# Designing a nanobody against 4a-hydroxytetrahydrobiopterin dehydratase

The target is 4a-hydroxytetrahydrobiopterin dehydratase from Pseudomonadota: MADLPPEGWQLQQKPLMLTRRFNFPGYAQTRKFLDDLAVLSERDGCYPDLNFGKTHVSVTIAAAGAELSAAESDFAAAANQLAGKIE

The starting nanobody, numbered sequentially rather than by an antibody scheme: QVQLQESGGGLVQAGGSLRLSCAASGRTSSVKIMGWFRQAPGKEREFVATVGVNTDMRVYADFVKGRFTLSRDNAKNMVYLQMNSLKPEDTAVYYCGASTGKTIVVDIESYAYWGQGTQVTVSS

Predicted complex (target, then binder):
């Protein structure tokens, strides 16, 4: 278990996962975030579940093992960076 | 070049469950994503959910709200949509689509291959 989840993420126990909802001004920005997450997932080998609407994306990173890995926490932090670059 | 066949539709009562299946055949090595859309009477076909064939990354439309779950068979040519807590509003023809382009695509225009559809009817 990570001591502290990346900023804005919630740590859920049972099942062990990180979750965050990202909000955007419109569909174009929401769609760009989806596309950027797909690229990040391919790069890092971390494959979250995504739930989206016109102005939001909810991201769920389920722990692959008994504990949340550094890679999973790093993916959550990288997703924050991607969202911060979208206008 | 890619053929898709849906199955598993039917009539269920509200609150019930159905599991839809989509089998892909033909030149399936080129398929990057497989997904589900639905079309209710008098409405346009709308995105439901999609999964990356090699990544297992899953994307769901907001109206799903955790009620539907995508999974893949070990054979890699089957995709399943487990639909739980069904509502009358879920009544539609469900279509399986496939794309050979990008890894995550939610827009209908990016899906080049489609099945014939399977009817799901949810009665109250």
């Amino acid at each position: 278990m990570a001591d502290l989840p990346p900023e804005g993420w919630q740590l859920q126990q049972k099942p062990l996962m990180l979750t965050r909802r990202f909000n955007f001004p419109g569909y174009a920005q929401t769609r760009k975030f989806l596309d950027d997450l797909a690229v990040l997932s391919e790069r890092d080998g971390c494959y979250p579940d995504l739930n989206f609407g016109k102005t939001h994306v909810s991201v769920t990173i389920a722990a692959a093992g008994a504990e949340l890995s550094a890679a999973e926490s790093d993916f959550a932090a990288a997703a924050n960076q991607l969202a911060g670059k979208i206008e | 070049q890619v053929q898709l066949q849906e199955s598993g539709g039917g009539l269920v009562q509200a609150g019930g469950s159905l599991r839809l299946s989509c089998a892909a055949s033909g030149r399936t090595s080129s398929v990057k994503i497989m997904g589900w859309f639905r079309q209710a009477p008098g409405k346009e076909r709308e995105f439901v959910a999609t999964v990356g064939v090699n990544t297992d990354m899953r994307v769901y439309a907001d109206f799903v709200k955790g009620r539907f779950t995508l999974s893949r068979d070990n054979a890699k040519n089957m995709v399943y949509l487990q639909m739980n807590s069904l509502k009358p509003e879920d009544t539609a023809v469900y279509y399986c689509g496939a794309s050979t382009g990008k890894t995550i695509v939610v827009d209908i225009e990016s899906y080049a291959y489609w099945g014939q559809g399977t009817q799901v009817t949810v009665s109250s």

Every structure and binding outcome here is a computed prediction, and none is measured in an experiment.

## 1. T55F/M57F

This candidate, with two changes in the binder's CDR2, is predicted to impair binding. F55 rests on target Y47, as threonine does. M57 lies among target A38, S41, Y47, P48 and L50, whereas F57 loses Y47 and reaches L37. Binder D107 also gains contact with target Y27. A rigid ring may fit less well than flexible methionine, but neither change is tested alone.

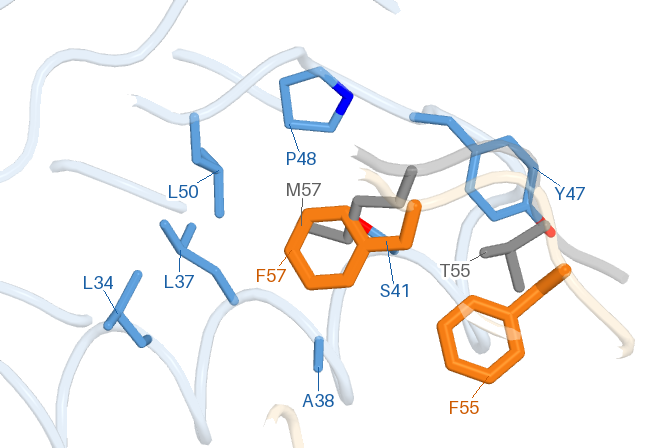
M57F and T55F near target L37, A38, Y47 and L50, with old side chains gray, new ones orange and target residues blue. The close-ups each come from a single predicted structure, whose polar contacts are dashed; the description keeps to bonds found in a majority of the models.

## 2. R58Y/T103N

The pair comes out far behind the starting design in the prediction, with no reliable placement on the target. Binder R58 normally forms a salt bridge with target D49, while T103 in CDR3 touches target E42. Tyrosine cannot supply that positive charge, a plausible cost, though asparagine may contribute.

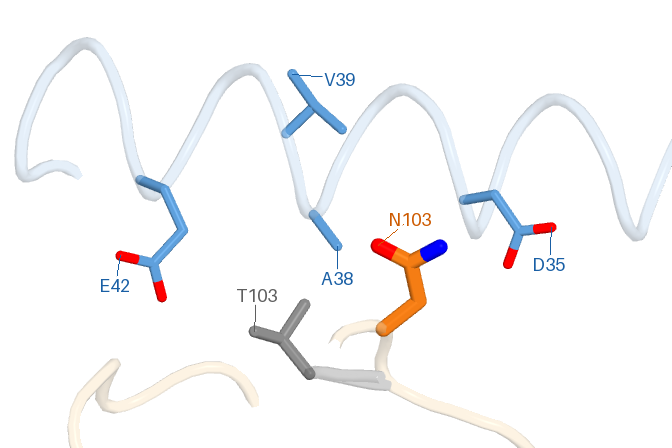
T103N laid onto the earlier design's pose, near target A38 and E42.

## 3. T55L/M57A/V106L

These changes are predicted to impair binding severely, and the binder's position becomes uncertain. Alanine removes most of the side chain that M57 lays between target A38 and L50, while leucine adds bulk where V106 meets target F52. Either could spoil the packing, as could L55 beside target Y47.

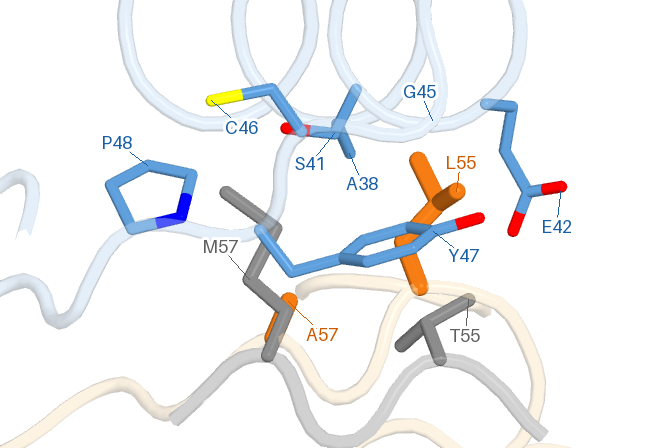
M57A and T55L laid onto the earlier design's pose, near target A38, S41, Y47 and P48.

## 4. R58D

On its own, R58D comes out far behind in the prediction and yields no dependable complex. Arginine pairs with target D49, and its backbone hydrogen-bonds to target L50. Aspartate puts a negative charge beside another, so repulsion probably replaces attraction and may unsettle the backbone pairing too.

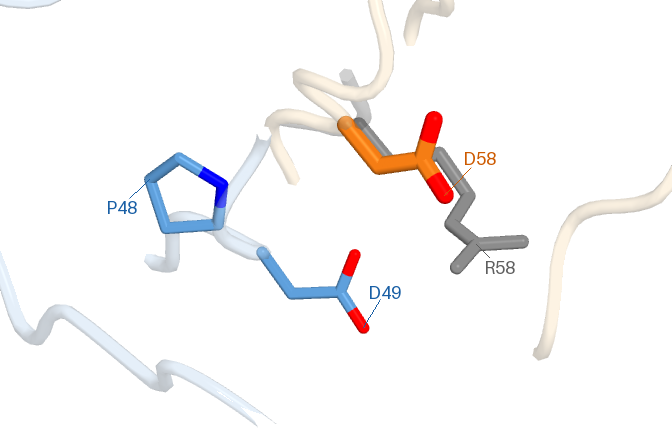
R58D laid onto the earlier design's pose, beside target P48 and D49.

## 5. M57I/V106G

This candidate is predicted to impair binding greatly and has no convincing docked arrangement. Isoleucine keeps position 57 hydrophobic, but branches near the backbone and lacks methionine's reach. Glycine removes the side chain resting on target F52 and loosens CDR3. Both are plausible causes.

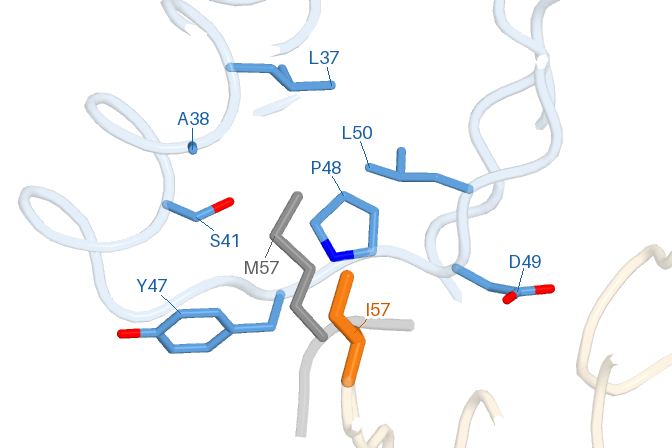
M57I among target L37, A38, S41, Y47, P48 and L50.

## 6. T55F/D107E/S110E

The combination is predicted to improve binding and becomes the best design so far. F55 keeps the contact with target Y47. Binder D107 gives up its salt bridge to target R31, and the longer E107 hydrogen-bonds to target Y27. Meanwhile E110 takes over the salt bridge, from a position where serine has no lasting contact.

Nearby, binder I104 gains a backbone hydrogen bond to target R31 and T103 meets target A38, although binder K102 comes close to R31's like charge. Engaging both Y27 and R31 may explain the gain, but the three changes share the credit.

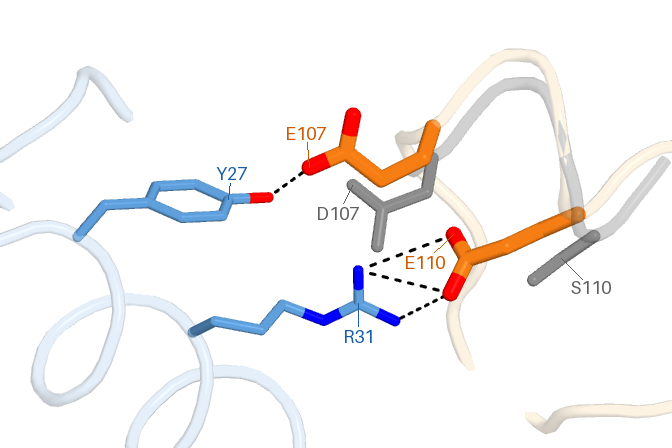
D107E and S110E beside target Y27 and R31.

## 7. F55K/V105S/E107K

Against the new best design, this candidate falls far behind in the prediction, with no trustworthy placement. K107 replaces the glutamate bonded to target Y27 and brings positive charge near target R31, which could repel it. The candidate also loses the ring on target Y47 and makes position 105, which only grazes R31, polar.

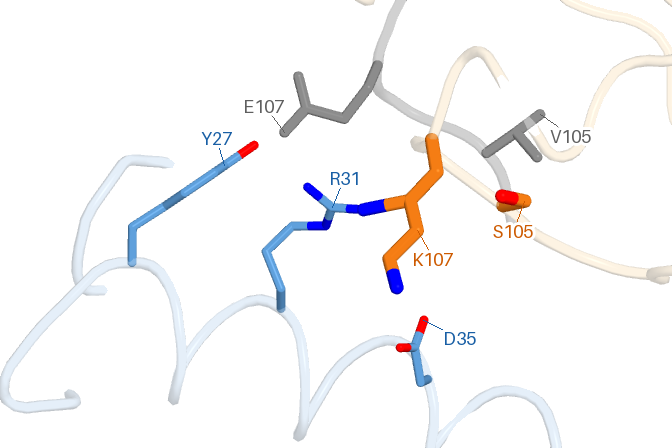
E107K and V105S near target Y27, R31 and D35.

## 8. V105A

This single change comes out ahead in the prediction and is carried forward. Valine and alanine both just brush target R31, and binder T103 loses its packing against target A38. The contacts do not explain the gain; perhaps the smaller side chain lets CDR3 settle more comfortably.

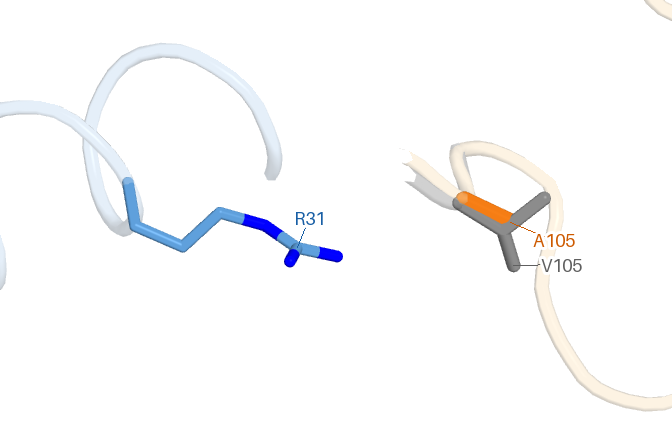
V105A beside target R31.

## 9. R58K/V106T/E110T

Together these changes are predicted to impair binding sharply, leaving the complex ill-defined. Lysine keeps the charge facing target D49 but has less reach and fewer hydrogen-bond donors than arginine. T106 puts a hydroxyl where valine packs against target R31, L34 and F52, and T110 cannot form a salt bridge with R31. Their separate costs are unknown.

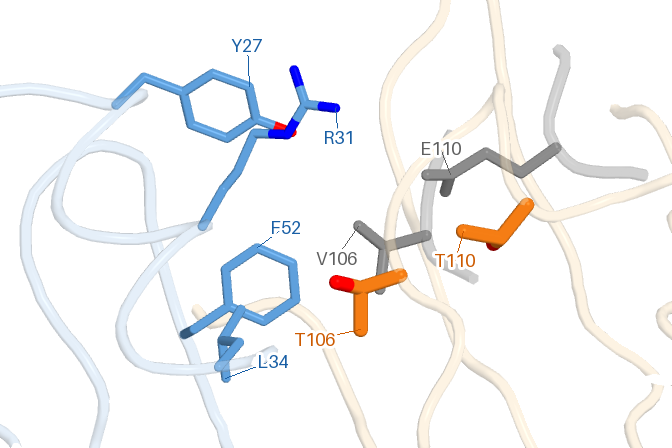
V106T and E110T near target Y27, R31, L34 and F52.

## 10. D56I/I104V

The prediction is about level with the best design so far, and neither change is kept. Binder D56 rests on target Y47, whereas I56 only skims Y47 and S41. V104 loses the backbone hydrogen bond to target R31, but keeps target L34 and A38 and adds D35. Both positions may have some latitude, or the effects may cancel.

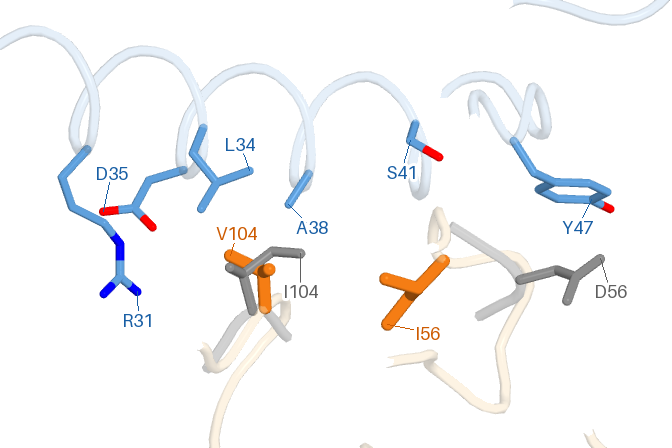
I104V and D56I near target R31, L34, D35, A38, S41 and Y47.

## 11. E107P

Proline here is predicted to impair binding severely, and no credible pose emerges. Glutamate both lies against target Y27 and hydrogen-bonds to it. Proline loses the carboxylate and constrains the backbone, so the cost could come from the missing bond, a distorted CDR3, or both.

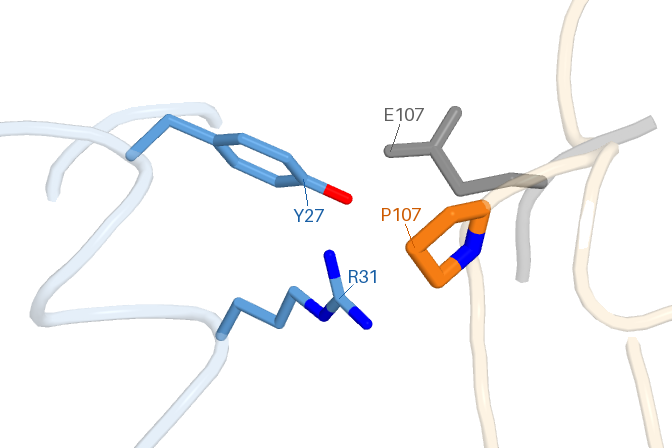
E107P near target Y27 and R31.

## 12. F55R

F55R leaves predicted binding essentially unchanged, so phenylalanine stays. In the best design so far, the ring touches target A38 and Y47. Arginine keeps only Y47, which binder M57 now contacts too. Its long chain and flat tip may stand in for a ring, so this position need not be aromatic.

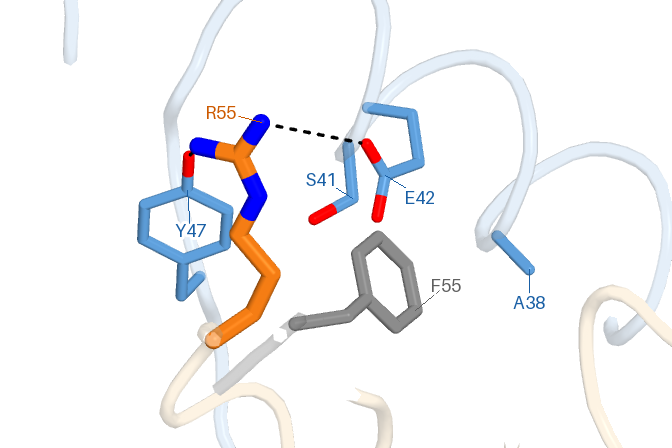
F55R near target A38, S41, E42 and Y47.

## 13. F55Y/I104A/V106I

This candidate comes out behind in the prediction. Y55 keeps target Y47 and trades A38 for E42. A104 keeps target L34 but loses A38, and its backbone hydrogen bond moves from target R31 to D35. I106 keeps target R31 and F52 while exchanging L34 for Y27. Binder M57 and Y60 gain target Y47 and N51, respectively. Thinner packing on the target helix carrying L34 may outweigh these additions.

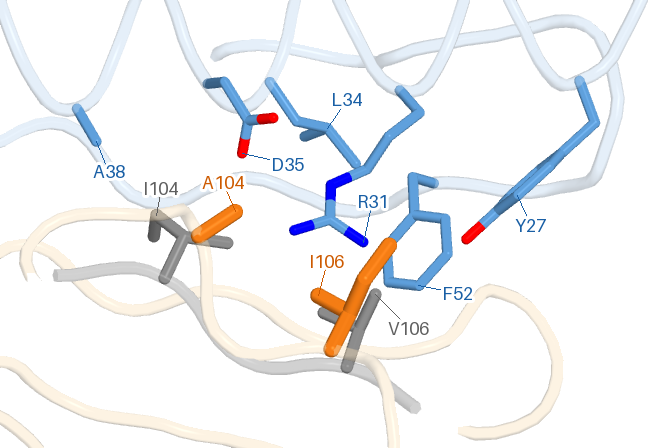
V106I and I104A near target Y27, R31, L34, D35, A38 and F52.

## 14. T103S

Serine makes no appreciable difference to predicted binding and is not adopted. Threonine makes only glancing contact with target A38 and E42, while serine hydrogen-bonds to E42. An exposed hydrogen bond competes with water, which may be why it adds so little.

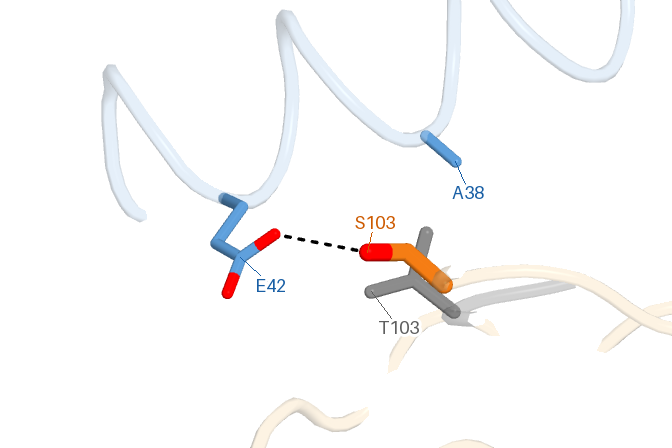
T103S beside target A38 and E42.

## 15. F55Q/I104E/E110Y

The three changes come out far behind in the prediction, without a reliable binding geometry. E104 puts a charge where isoleucine covers target L34 and A38, close to acidic D35. Y110 gives up the salt bridge to target R31, and Q55 removes the ring from target Y47. Any of these could contribute.

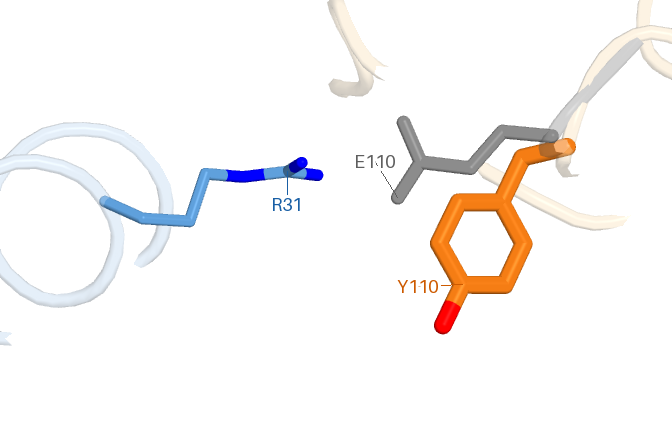
E110Y laid onto the earlier design's pose, beside target R31.

## 16. F55D/I104T/V106K

This set is predicted to impair binding heavily, and its docking is uncertain. Three hydrophobic side chains become polar or charged. D55 would sit near target E42 and K106 near target R31, both like-charge pairings, while T104 offers target L34 less nonpolar surface. Repulsion and lost packing probably combine.

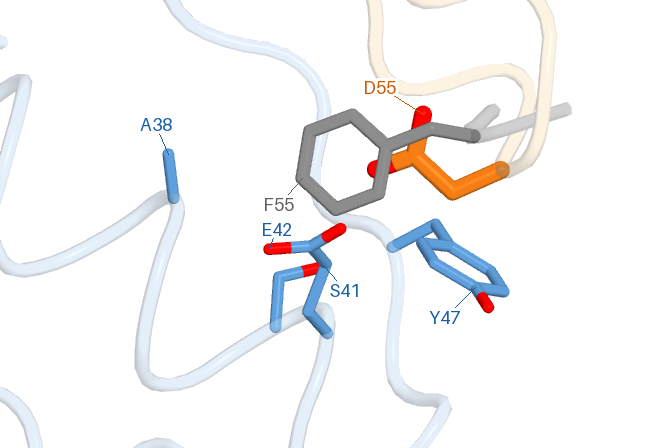
F55D laid onto the earlier design's pose, near target A38, S41, E42 and Y47.

## 17. F55L/V59L

Although both changes preserve hydrophobicity, the candidate lands far behind in the prediction. L55 keeps target Y47 and swaps A38 for E42. L59 touches the same target L34, L50 and F52 as valine, while binder I104 loses L34. Such modest shifts hardly explain the large drop, though a bigger residue at 59 may crowd the interface.

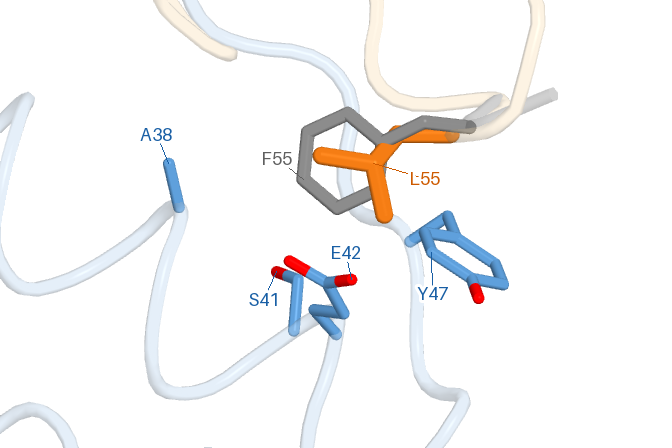
F55L near target A38, S41, E42 and Y47.

## 18. V59I/E110D

This conservative pair is predicted to impair binding greatly. I59 still meets target L34, L50 and F52, and D110 still forms the salt bridge with target R31, so the contacts offer no explanation. Extra bulk at 59 would fit the previous candidate too, but the shorter acid at 110 could also matter.

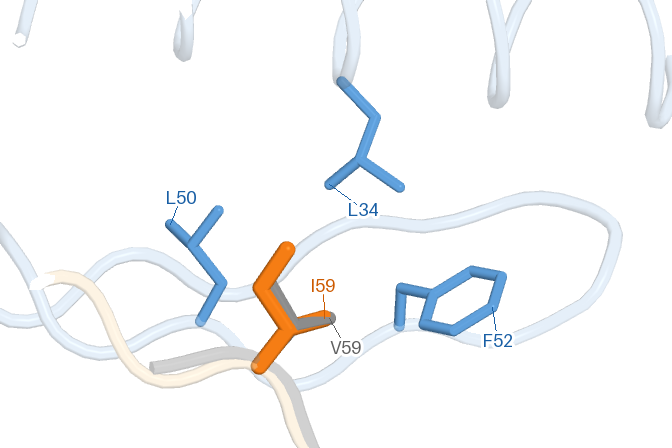
V59I against target L34, L50 and F52.

## 19. G52I/I104L

The pair is predicted to improve binding, and both changes are kept. Binder G52 has no persistent target contact, while I52 lightly touches target A38. L104 retains target L34 and the backbone hydrogen bond to R31, but loses A38. Binder Y60 gains target N51, and binder D56 leaves target Y47. The two new side chains may fit the target helix better together, though the contacts do not clearly account for the gain.

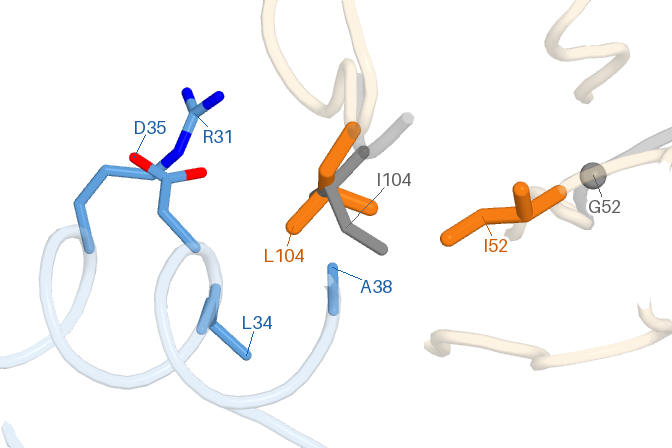
I104L and G52I near target R31, L34, D35 and A38.

## What the predictions favor for this target

The best design overall is candidate 19, which carries G52I/T55F/I104L/V105A/D107E/S110E and comes out far ahead of the start in the prediction.

Its sequence is: QVQLQESGGGLVQAGGSLRLSCAASGRTSSVKIMGWFRQAPGKEREFVATVIVNFDMRVYADFVKGRFTLSRDNAKNMVYLQMNSLKPEDTAVYYCGASTGKTLAVEIEEYAYWGQGTQVTVSS

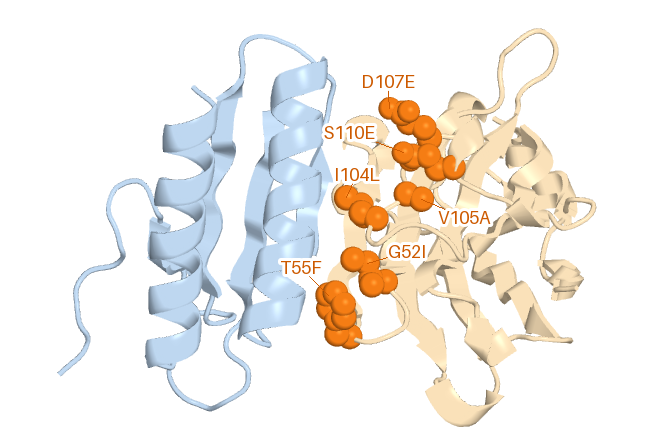
The whole final complex, with the target pale blue, the binder pale orange and side chains that differ from the start as orange spheres.

The modelled interface rests on backbone pairing: binder R58, Y60 and D62 hydrogen-bond to the target strand at L50 and F52. Binder D62 also bonds to target H56. The predictions favor keeping arginine at 58, opposite target D49.

Around this strand, they favor hydrophobic side chains of particular sizes. Binder M57 covers target L37, A38, P48 and L50, while binder F47, V59 and V106 gather on target F52. Every candidate altering 57, 59 or 106 falls behind, though always with other changes present. Leucine at 104 suits target L34, in company with isoleucine at binder position 52. Phenylalanine or arginine serves at 55, against target Y47, and alanine is preferred to valine at 105.

Target Y27 and R31 appear to want acidic partners with reach. In the final model, binder E107 hydrogen-bonds to Y27, and both E107 and E110 form salt bridges with R31.

The predictions argue most directly against aspartate at binder position 58 and proline at 107. Combined changes also suggest avoiding positive charge at 106 or 107, polar residues at 104 or 106, and extra bulk at 59, even when the contacts look unchanged.